# Design review: a nanobody against a response regulatory domain

The target is a response regulatory domain-containing protein from Pseudomonadota: MDKEQPTVVVIDDDLATRESLSRLLRSVGFKVQLWRSVDEFLASGRPNGPACLVLDVRLPGRSGLDYQRELTAAETRIPVIFITGHADIQMSVQAMKGGAIKFLTKPFRDEDLLDAVQLALAQDRAWRGGL

The starting binder is a nanobody (VHH): QVQLQESGGGLVQPGGSLRLSCAASGTSFSIYGLGWYRQAPGKERELVASINSDDDTYYAESVEGRFTISRDNVKNTLYLQMNSLKPEDTAMYYCRDFMRNSWGQGTQVTVSS

Co-folded model of the target and the binder:
């Protein structure tokens, strides 16, 4: 039978990006939460059930990569997909060493994001359904 | 296991119309999201349209205004109405059940003068 509906959390300070991603992700059947900052997400906590996080590397004040480590330290276990409008090799290496599922540079194809989300959700289910 | 089977493809002149169908068997479609993809020779597969259980829809820019996705939950069938077809729409079209990550085998659409 069908599994619990997954949630994709999107953290990006850009309204157009949040709205565009929300339209795509909802249409393929995900619940979507939108936040401007990691602090807002942490105050709300991760959603119940299967989830993943789409996180902009560059947020006001602090890097999204710094928040990845903070999520781990706070025991907020959620698979992370990074997105950025500005990529370099160093950022992608740091993200992947920190355990990110994927690192995507804007503009990315709809299918690239959807594939990354599917991989992330599979990882989250493995973490949560391990017994 | 859901098995997906597309139909309704064919050869059509530019400006023509086709209606694709995707039937689920073995079990019903998931209650969440369904979509149509296409892949032209030598190109990557792309999402064409999707629809969720609330009838929220999404269309690729290249087909918006010309294609309409719909579903019939009683018949367990997904549809794609394709109007004003162009040679650039020539591709193998696949349906997908997103939550089950299930794909059909595809139906060919060829638009040529």
């Amino acid at each position: 039978m069908d599994k619990e509906q997954p949630t994709v959390v999107v953290i990006d300070d850009d309204l157009a990006t949040r709205e565009s991603l929300s339209r795509l992700l909802r249409s393929v059947g995900f619940k979507v939460q939108l936040w401007r900052s990691v602090d807002e997400f942490l105050a709300s906590g991760r959603p119940n059930g299967p989830a993943c996080l789409v996180l902009d590397v560059r947020l006001p004040g602090r890097s999204g990569l710094d928040y990845q480590r903070e999520l781990t330290a706070a025991e907020t276990r959620i698979p992370v997909i990074f997105i950025t409008g500005h990529a370099d090799i160093q950022m992608s290496v740091q993200a992947m060493k920190g355990g990110a599922i994927k690192f995507l540079t804007k503009p990315f194809r709809d299918e690239d994001l959807l594939d990354a989300v599917q991989l992330a959700l599979a990882q989250d289910r493995a973490w949560r359904g391990g017994l | 296991q859901v098995q997906l089977q597309e139909s309704g493809g064919g050869l059509v002149q530019p400006g023509g119309s086709l209606r694709l169908s995707c039937a689920a068997s073995g079990t019903s479609f998931s209650i969440y999201g369904l979509g149509w993809y296409r892949q032209a020779p030598g190109k990557e597969r792309e999402l064409v349209a999707s629809i969720n259980s609330d009838d929220d829809t999404y269309y690729a820019e290249s087909v918006e205004g010309r294609f309409t996705i719909s579903r019939d939950n009683v018949k367990n069938t997904l549809y794609l109405q394709m109007n004003s077809l162009k040679p650039e729409d020539t591709a193998m079209y696949y349906c997908r059940d997103f939550m089950r990550n299930s794909w059909g085998q595809g139906t060919q659409v060829t638009v040529s003068s």

The site spans two helical stretches of the target, around Arg23 to Val28 and Glu111 to Gln118, along with adjoining loops and the N-terminal segment. Numbering is sequential along each chain and follows no antibody scheme. All structures and binding outcomes here are computed, and none has been measured.

At the start, the binder's CDR1 meets the target's N-terminal segment, and CDR2 lies against target Leu24, Arg26 and Ser27. In CDR3, Phe98 and Met99 cover target Pro6 and Val28 to Phe30. Framework residues Glu44 and Arg45 form salt bridges with target Arg109 and Glu111. Each variant is compared with the reference, meaning the best design so far.

Variant 1. Swapping in Y58R is predicted to leave the nanobody a far weaker binder. In the reference, binder Tyr58 in CDR2 rests against target Leu24 and Asp110 and hydrogen bonds to the latter. With arginine, no reliable bound arrangement emerges. A positive charge might seem to suit Asp110, but it probably makes a poor cover for Leu24 and may be repelled by target Arg23.

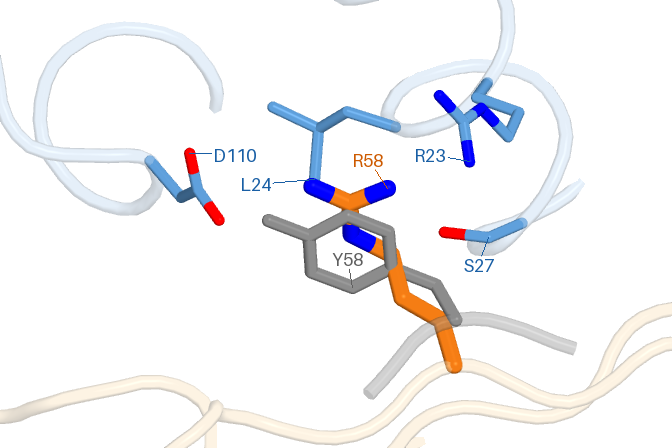
Y58R is shown with the old side chain in gray, the new one in orange, and target Arg23, Leu24, Ser27 and Asp110 in blue. Throughout, dashed lines are the polar contacts of just the one model drawn; the description keeps to bonds found in a majority of the models.

Variant 2. Note on I51W/Y58Q: predicted binding goes down sharply. Binder Ile51 in CDR2 only grazes target Ser27, and tryptophan may be too large for its position. Glutamine at 58 also removes the ring that covers target Leu24. The complex cannot be modelled with confidence, and either swap could be responsible.

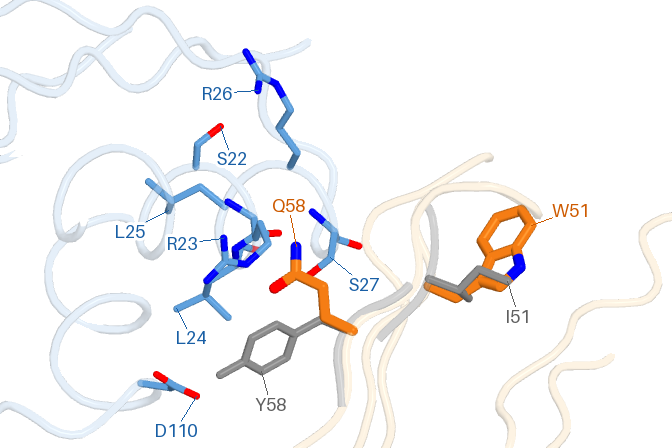
I51W/Y58Q is laid onto the reference pose, beside target Ser22 to Ser27 and Asp110.

Variant 3. The R96Q/F98N variant is expected to be much less able to bind the target. In the binder's CDR3, Arg96 lightly touches target Glu111 and Gln118, while Phe98 sits on target Val28 and hydrogen bonds to Gln118 through its backbone. The variant has no dependable placement. Losing the hydrophobic ring is a plausible cause, although a positive charge near an acidic surface goes with it.

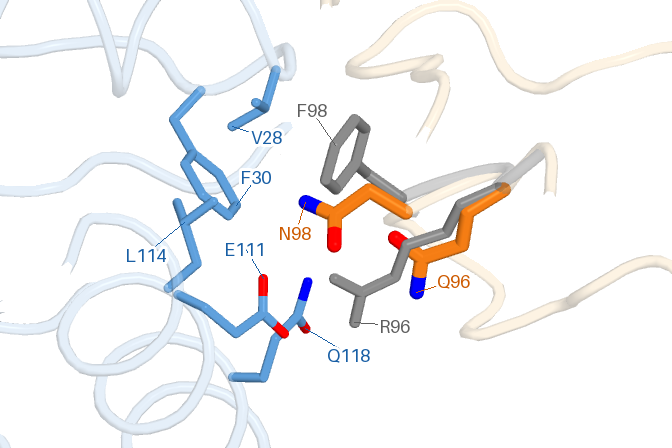
R96Q/F98N is overlaid on the reference pose, with target Val28, Phe30, Glu111, Leu114 and Gln118.

Variant 4. For G33T/F98T, predicted affinity declines steeply from the reference. Binder Gly33 in CDR1 skims target Ser27, Val28 and Gly29, where a branched side chain may not fit. Threonine at 98 offers Val28 much less nonpolar surface than phenylalanine does. No convincing complex is available to separate the two effects.

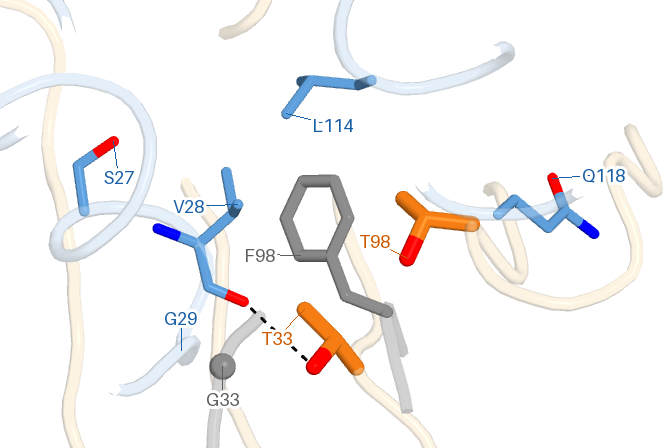
G33T/F98T is shown with target Ser27, Val28, Gly29, Leu114 and Gln118.

Variant 5. Swapping in S53K/Y58L is predicted to give about an equally good binder, so the reference stands. Binder Ser53 in CDR2 has no steady partner, and lysine there only brushes target Gln5. Leu58 gives up target Asp110 but lies against Arg23, Leu24 and Ser27, while binder Ser50 gains a hydrogen bond to the Ser27 backbone. Packing along the helix may offset the lost tyrosine hydrogen bond.

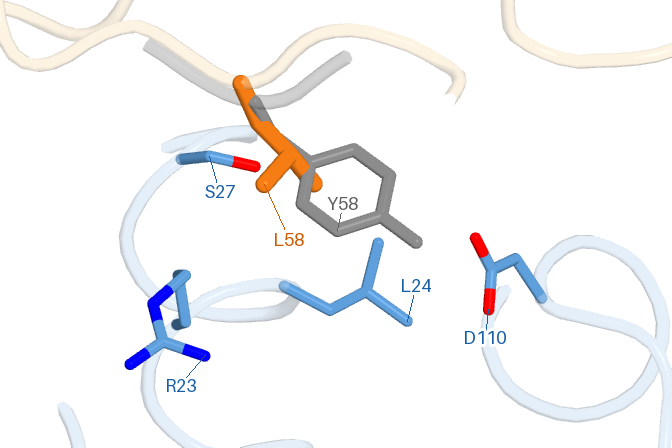
Y58L is shown with target Arg23, Leu24, Ser27 and Asp110.

Variant 6. Note on Y32T/Y58L: computed binding goes down. Binder Tyr32 in CDR1 hydrogen bonds to the backbone of target Lys3 and Gln5 and leans on Gln5 and Gly29, whereas threonine holds no steady contact. Leu58 sits as in variant 5. Binder Met99 loses target Pro6 and Gly29, and the gains elsewhere, including a salt bridge from binder Arg96 to target Asp115, do not compensate. The short threonine is the likelier culprit, though it is not tested alone.

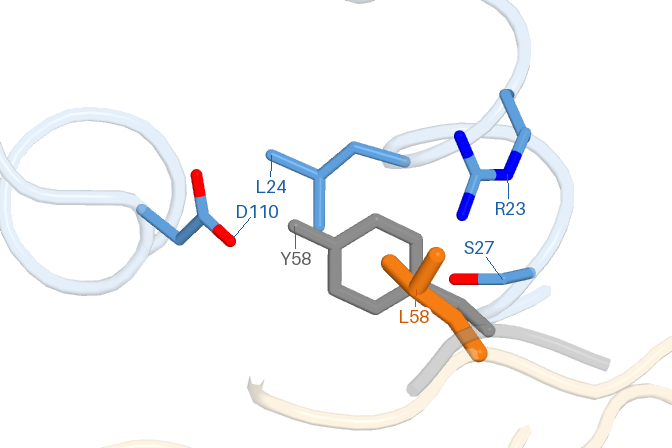
The Y58L swap of this pair appears beside target Arg23, Leu24, Ser27 and Asp110.

Variant 7. The Y32K variant is expected to be better able to bind the target, and it becomes the reference. Binder Lys32 still rests on target Gln5 despite losing the tyrosine's hydrogen bonds, and binder Asn101 gains contact with target Gln118. Unlike threonine, lysine seems long enough to reach Gln5. Its charge may also suit nearby target Asp2 and Glu4, although no salt bridge appears.

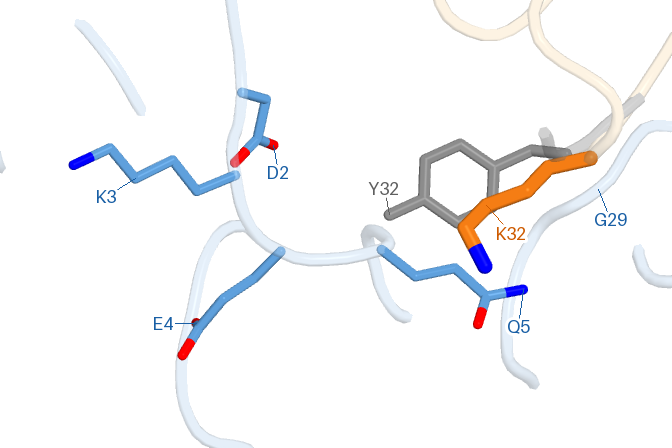
Y32K is shown with target Asp2, Lys3, Glu4, Gln5 and Gly29.

Variant 8. For K32Y/D56S, modelled affinity falls far below the reference. Before the swaps, binder Lys32 lies on target Gln5 and Asp56 in CDR2 just reaches target Ser27; afterwards the binder's position is uncertain. This variant amounts to the starting design plus D56S, which implicates the loss of Asp56. Its slight contact does not explain the effect, so it may help shape the loop.

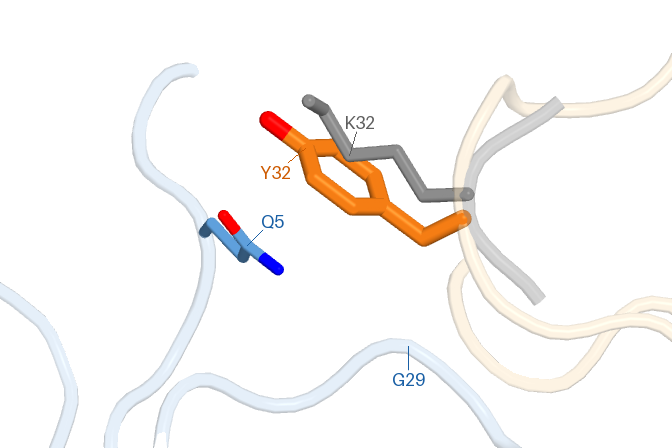
K32Y is laid onto the reference pose, near target Gln5 and Gly29.

Variant 9. Swapping in S53E/T57S/R100F is predicted to make a stronger binder, and all three swaps carry forward. In CDR2, position 53 still has no steady contact, and Ser57 keeps a faint touch on target Ser27 while losing one on Arg23. In CDR3, Arg100 no longer holds its starting salt bridge to target Asp2 in the reference, and phenylalanine there grazes target Met1 and Asp2. Binder Tyr58 adds packing against Ser27. These small shifts do not identify which swap helps.

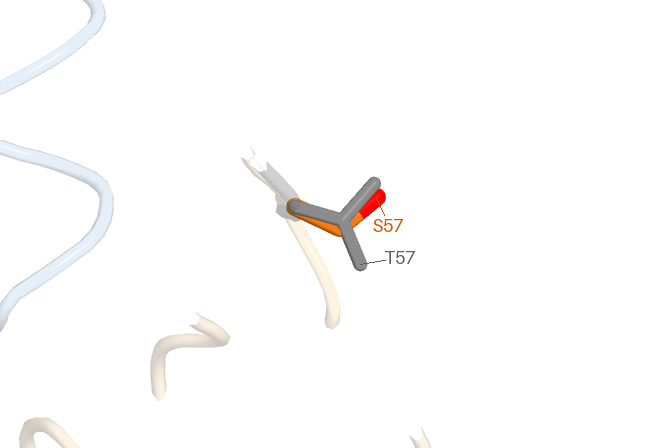
T57S is shown with no target residue close enough to be drawn.

Variant 10. Note on G33R/Y58E/F98Y: predicted binding drops a long way. No trustworthy complex results, and each swap has a possible cost. Binder Arg33 adds bulk where glycine skims target Val28 and Gly29. Glu58 puts a negative charge near target Asp110, and Tyr98 brings a hydroxyl to the hydrophobic patch of target Val28 and Leu114.

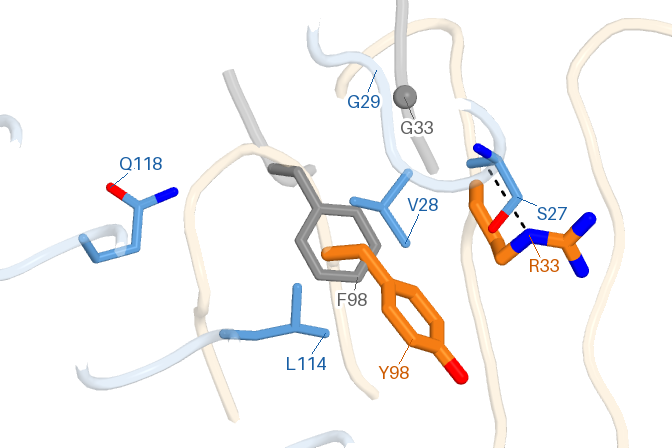
G33R/F98Y is shown with target Ser27, Val28, Gly29, Leu114 and Gln118.

Variant 11. The N52D/F98T/M99N variant is expected to be far less able to bind. In the reference, binder Asn52 in CDR2 hydrogen bonds to the backbone of target Arg26 and Ser27. Binder Phe98 and Met99 cover target Val28, Leu114, Gly29 and Phe30. The variant finds no reliable fit. Aspartate lacks asparagine's side-chain hydrogen bond donor, and the smaller, polar CDR3 residues probably uncover the hydrophobic patch, but their shares are unknown.

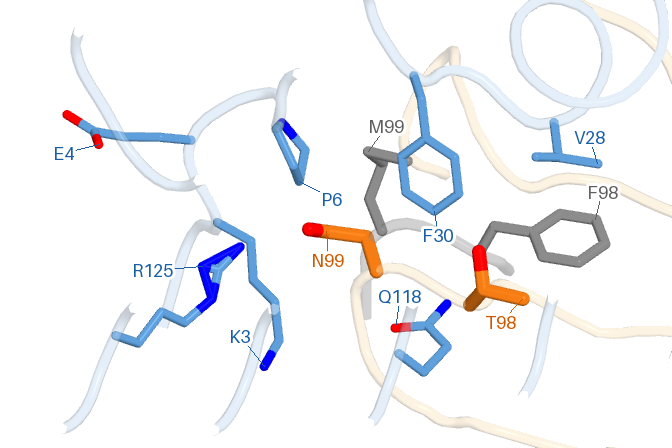
F98T/M99N is overlaid on the reference pose, with target residues including Pro6, Val28, Phe30 and Gln118.

Variant 12. For G33Q/N52S/F98V, computed affinity shows a large decline from the reference. The bound arrangement is again unresolved. Binder Gln33 may crowd target Val28 and Gly29, Ser52 may fall short of target Arg26, and Val98, though hydrophobic, may be too small to span target Val28 and Leu114. No single swap can be blamed.

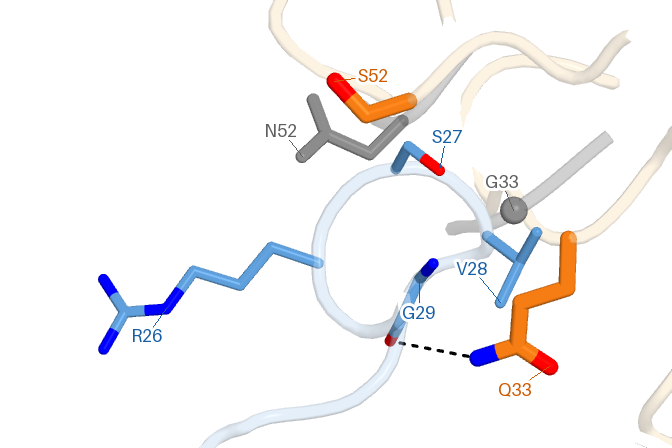
G33Q/N52S is shown with target Arg26, Ser27, Val28 and Gly29.

Variant 13. Swapping in K32Y/F100R is predicted to leave a weaker binder. Binder Tyr32 keeps the contact with target Gln5 and regains a hydrogen bond to the Lys3 backbone, while Arg100 loses the phenylalanine's light touch on the target's N-terminus. Binder Leu47 and Asn101 lose their packing against target Glu111 and Gln118, respectively. The result agrees with variant 7 in favoring lysine, though position 100 may contribute.

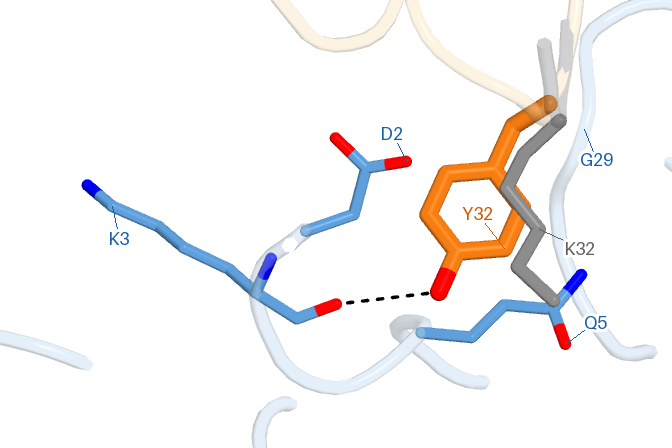
K32Y is shown with target Asp2, Lys3, Gln5 and Gly29.

Variant 14. Note on Y58L: predicted binding stays about level, and the reference is kept. Binder Leu58 retains target Leu24 and Ser27 and trades Asp110 for Arg23. This single swap suggests that the tyrosine's hydrogen bond is dispensable as long as a hydrophobic side chain covers the helix.

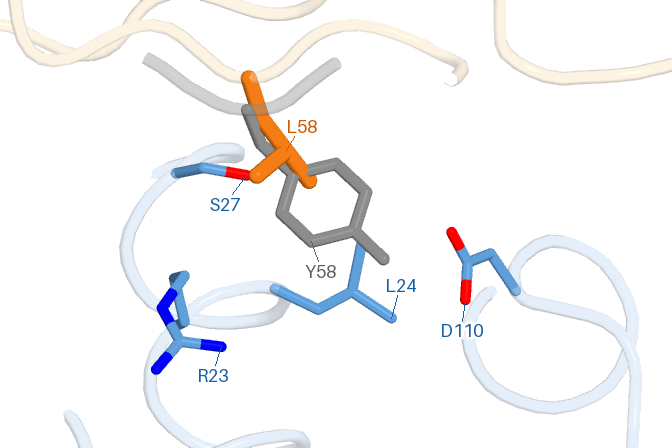
Y58L alone is shown against target Arg23, Leu24, Ser27 and Asp110.

Variant 15. The D55G/Y58L variant is expected to be better able to bind, and it becomes the reference. Binder Leu58 makes the same contacts as in variant 14, and Phe100 now settles against target Lys3. Since Y58L alone is neutral, the gain points to D55G, at least alongside leucine. Neither aspartate nor glycine at 55 has a steady target contact, so the benefit is probably indirect, perhaps an easier turn in CDR2.

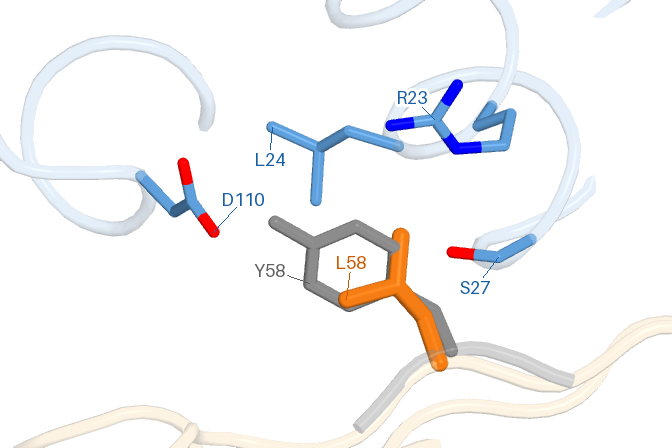
The Y58L swap of this variant is shown with target Arg23, Leu24, Ser27 and Asp110.

The best design is variant 15, which carries Y32K/S53E/D55G/T57S/Y58L/R100F and is predicted to bind far better than the start: QVQLQESGGGLVQPGGSLRLSCAASGTSFSIKGLGWYRQAPGKERELVASINEDGDSLYAESVEGRFTISRDNVKNTLYLQMNSLKPEDTAMYYCRDFMFNSWGQGTQVTVSS

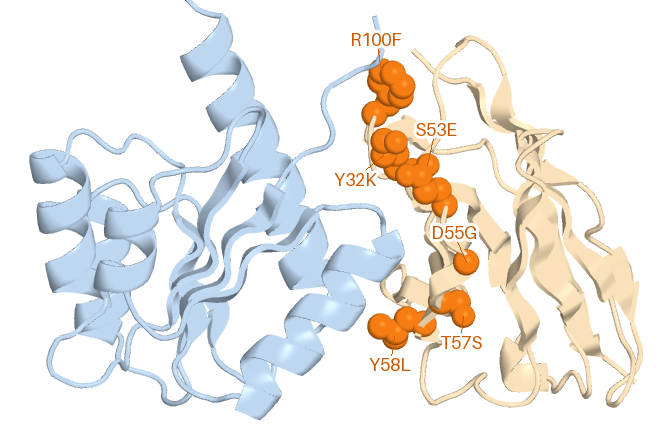
The final complex is shown with the target in pale blue, the binder in pale orange and the side chains that differ from the start as orange spheres.

The predictions favor a binder that covers the target's hydrophobic surface, with Phe98 on target Val28 and Leu114, Met99 on target Pro6, Gly29 and Phe30, and leucine or tyrosine at 58 on target Leu24. Beside these, binder Ser50, Ile51 and Asn52 hydrogen bond to the target's Arg26 and Ser27 stretch, largely through its backbone. Binder Glu44 and Arg96 supply opposite charges for target Arg109 and Asp115. Lysine is the preferred residue at binder position 32, against target Gln5. Gly55 and Asp56 are worth keeping despite little direct contact, and Glu53, Ser57 and Phe100 are supported as a group.

The predictions argue against arginine at binder position 58 and serine at 56. They also discourage glutamine or glutamate at 58, threonine at 32, tryptophan at 51, enlarging Gly33, and replacing Asn52, Phe98 or Met99, though those warnings rest on combined swaps.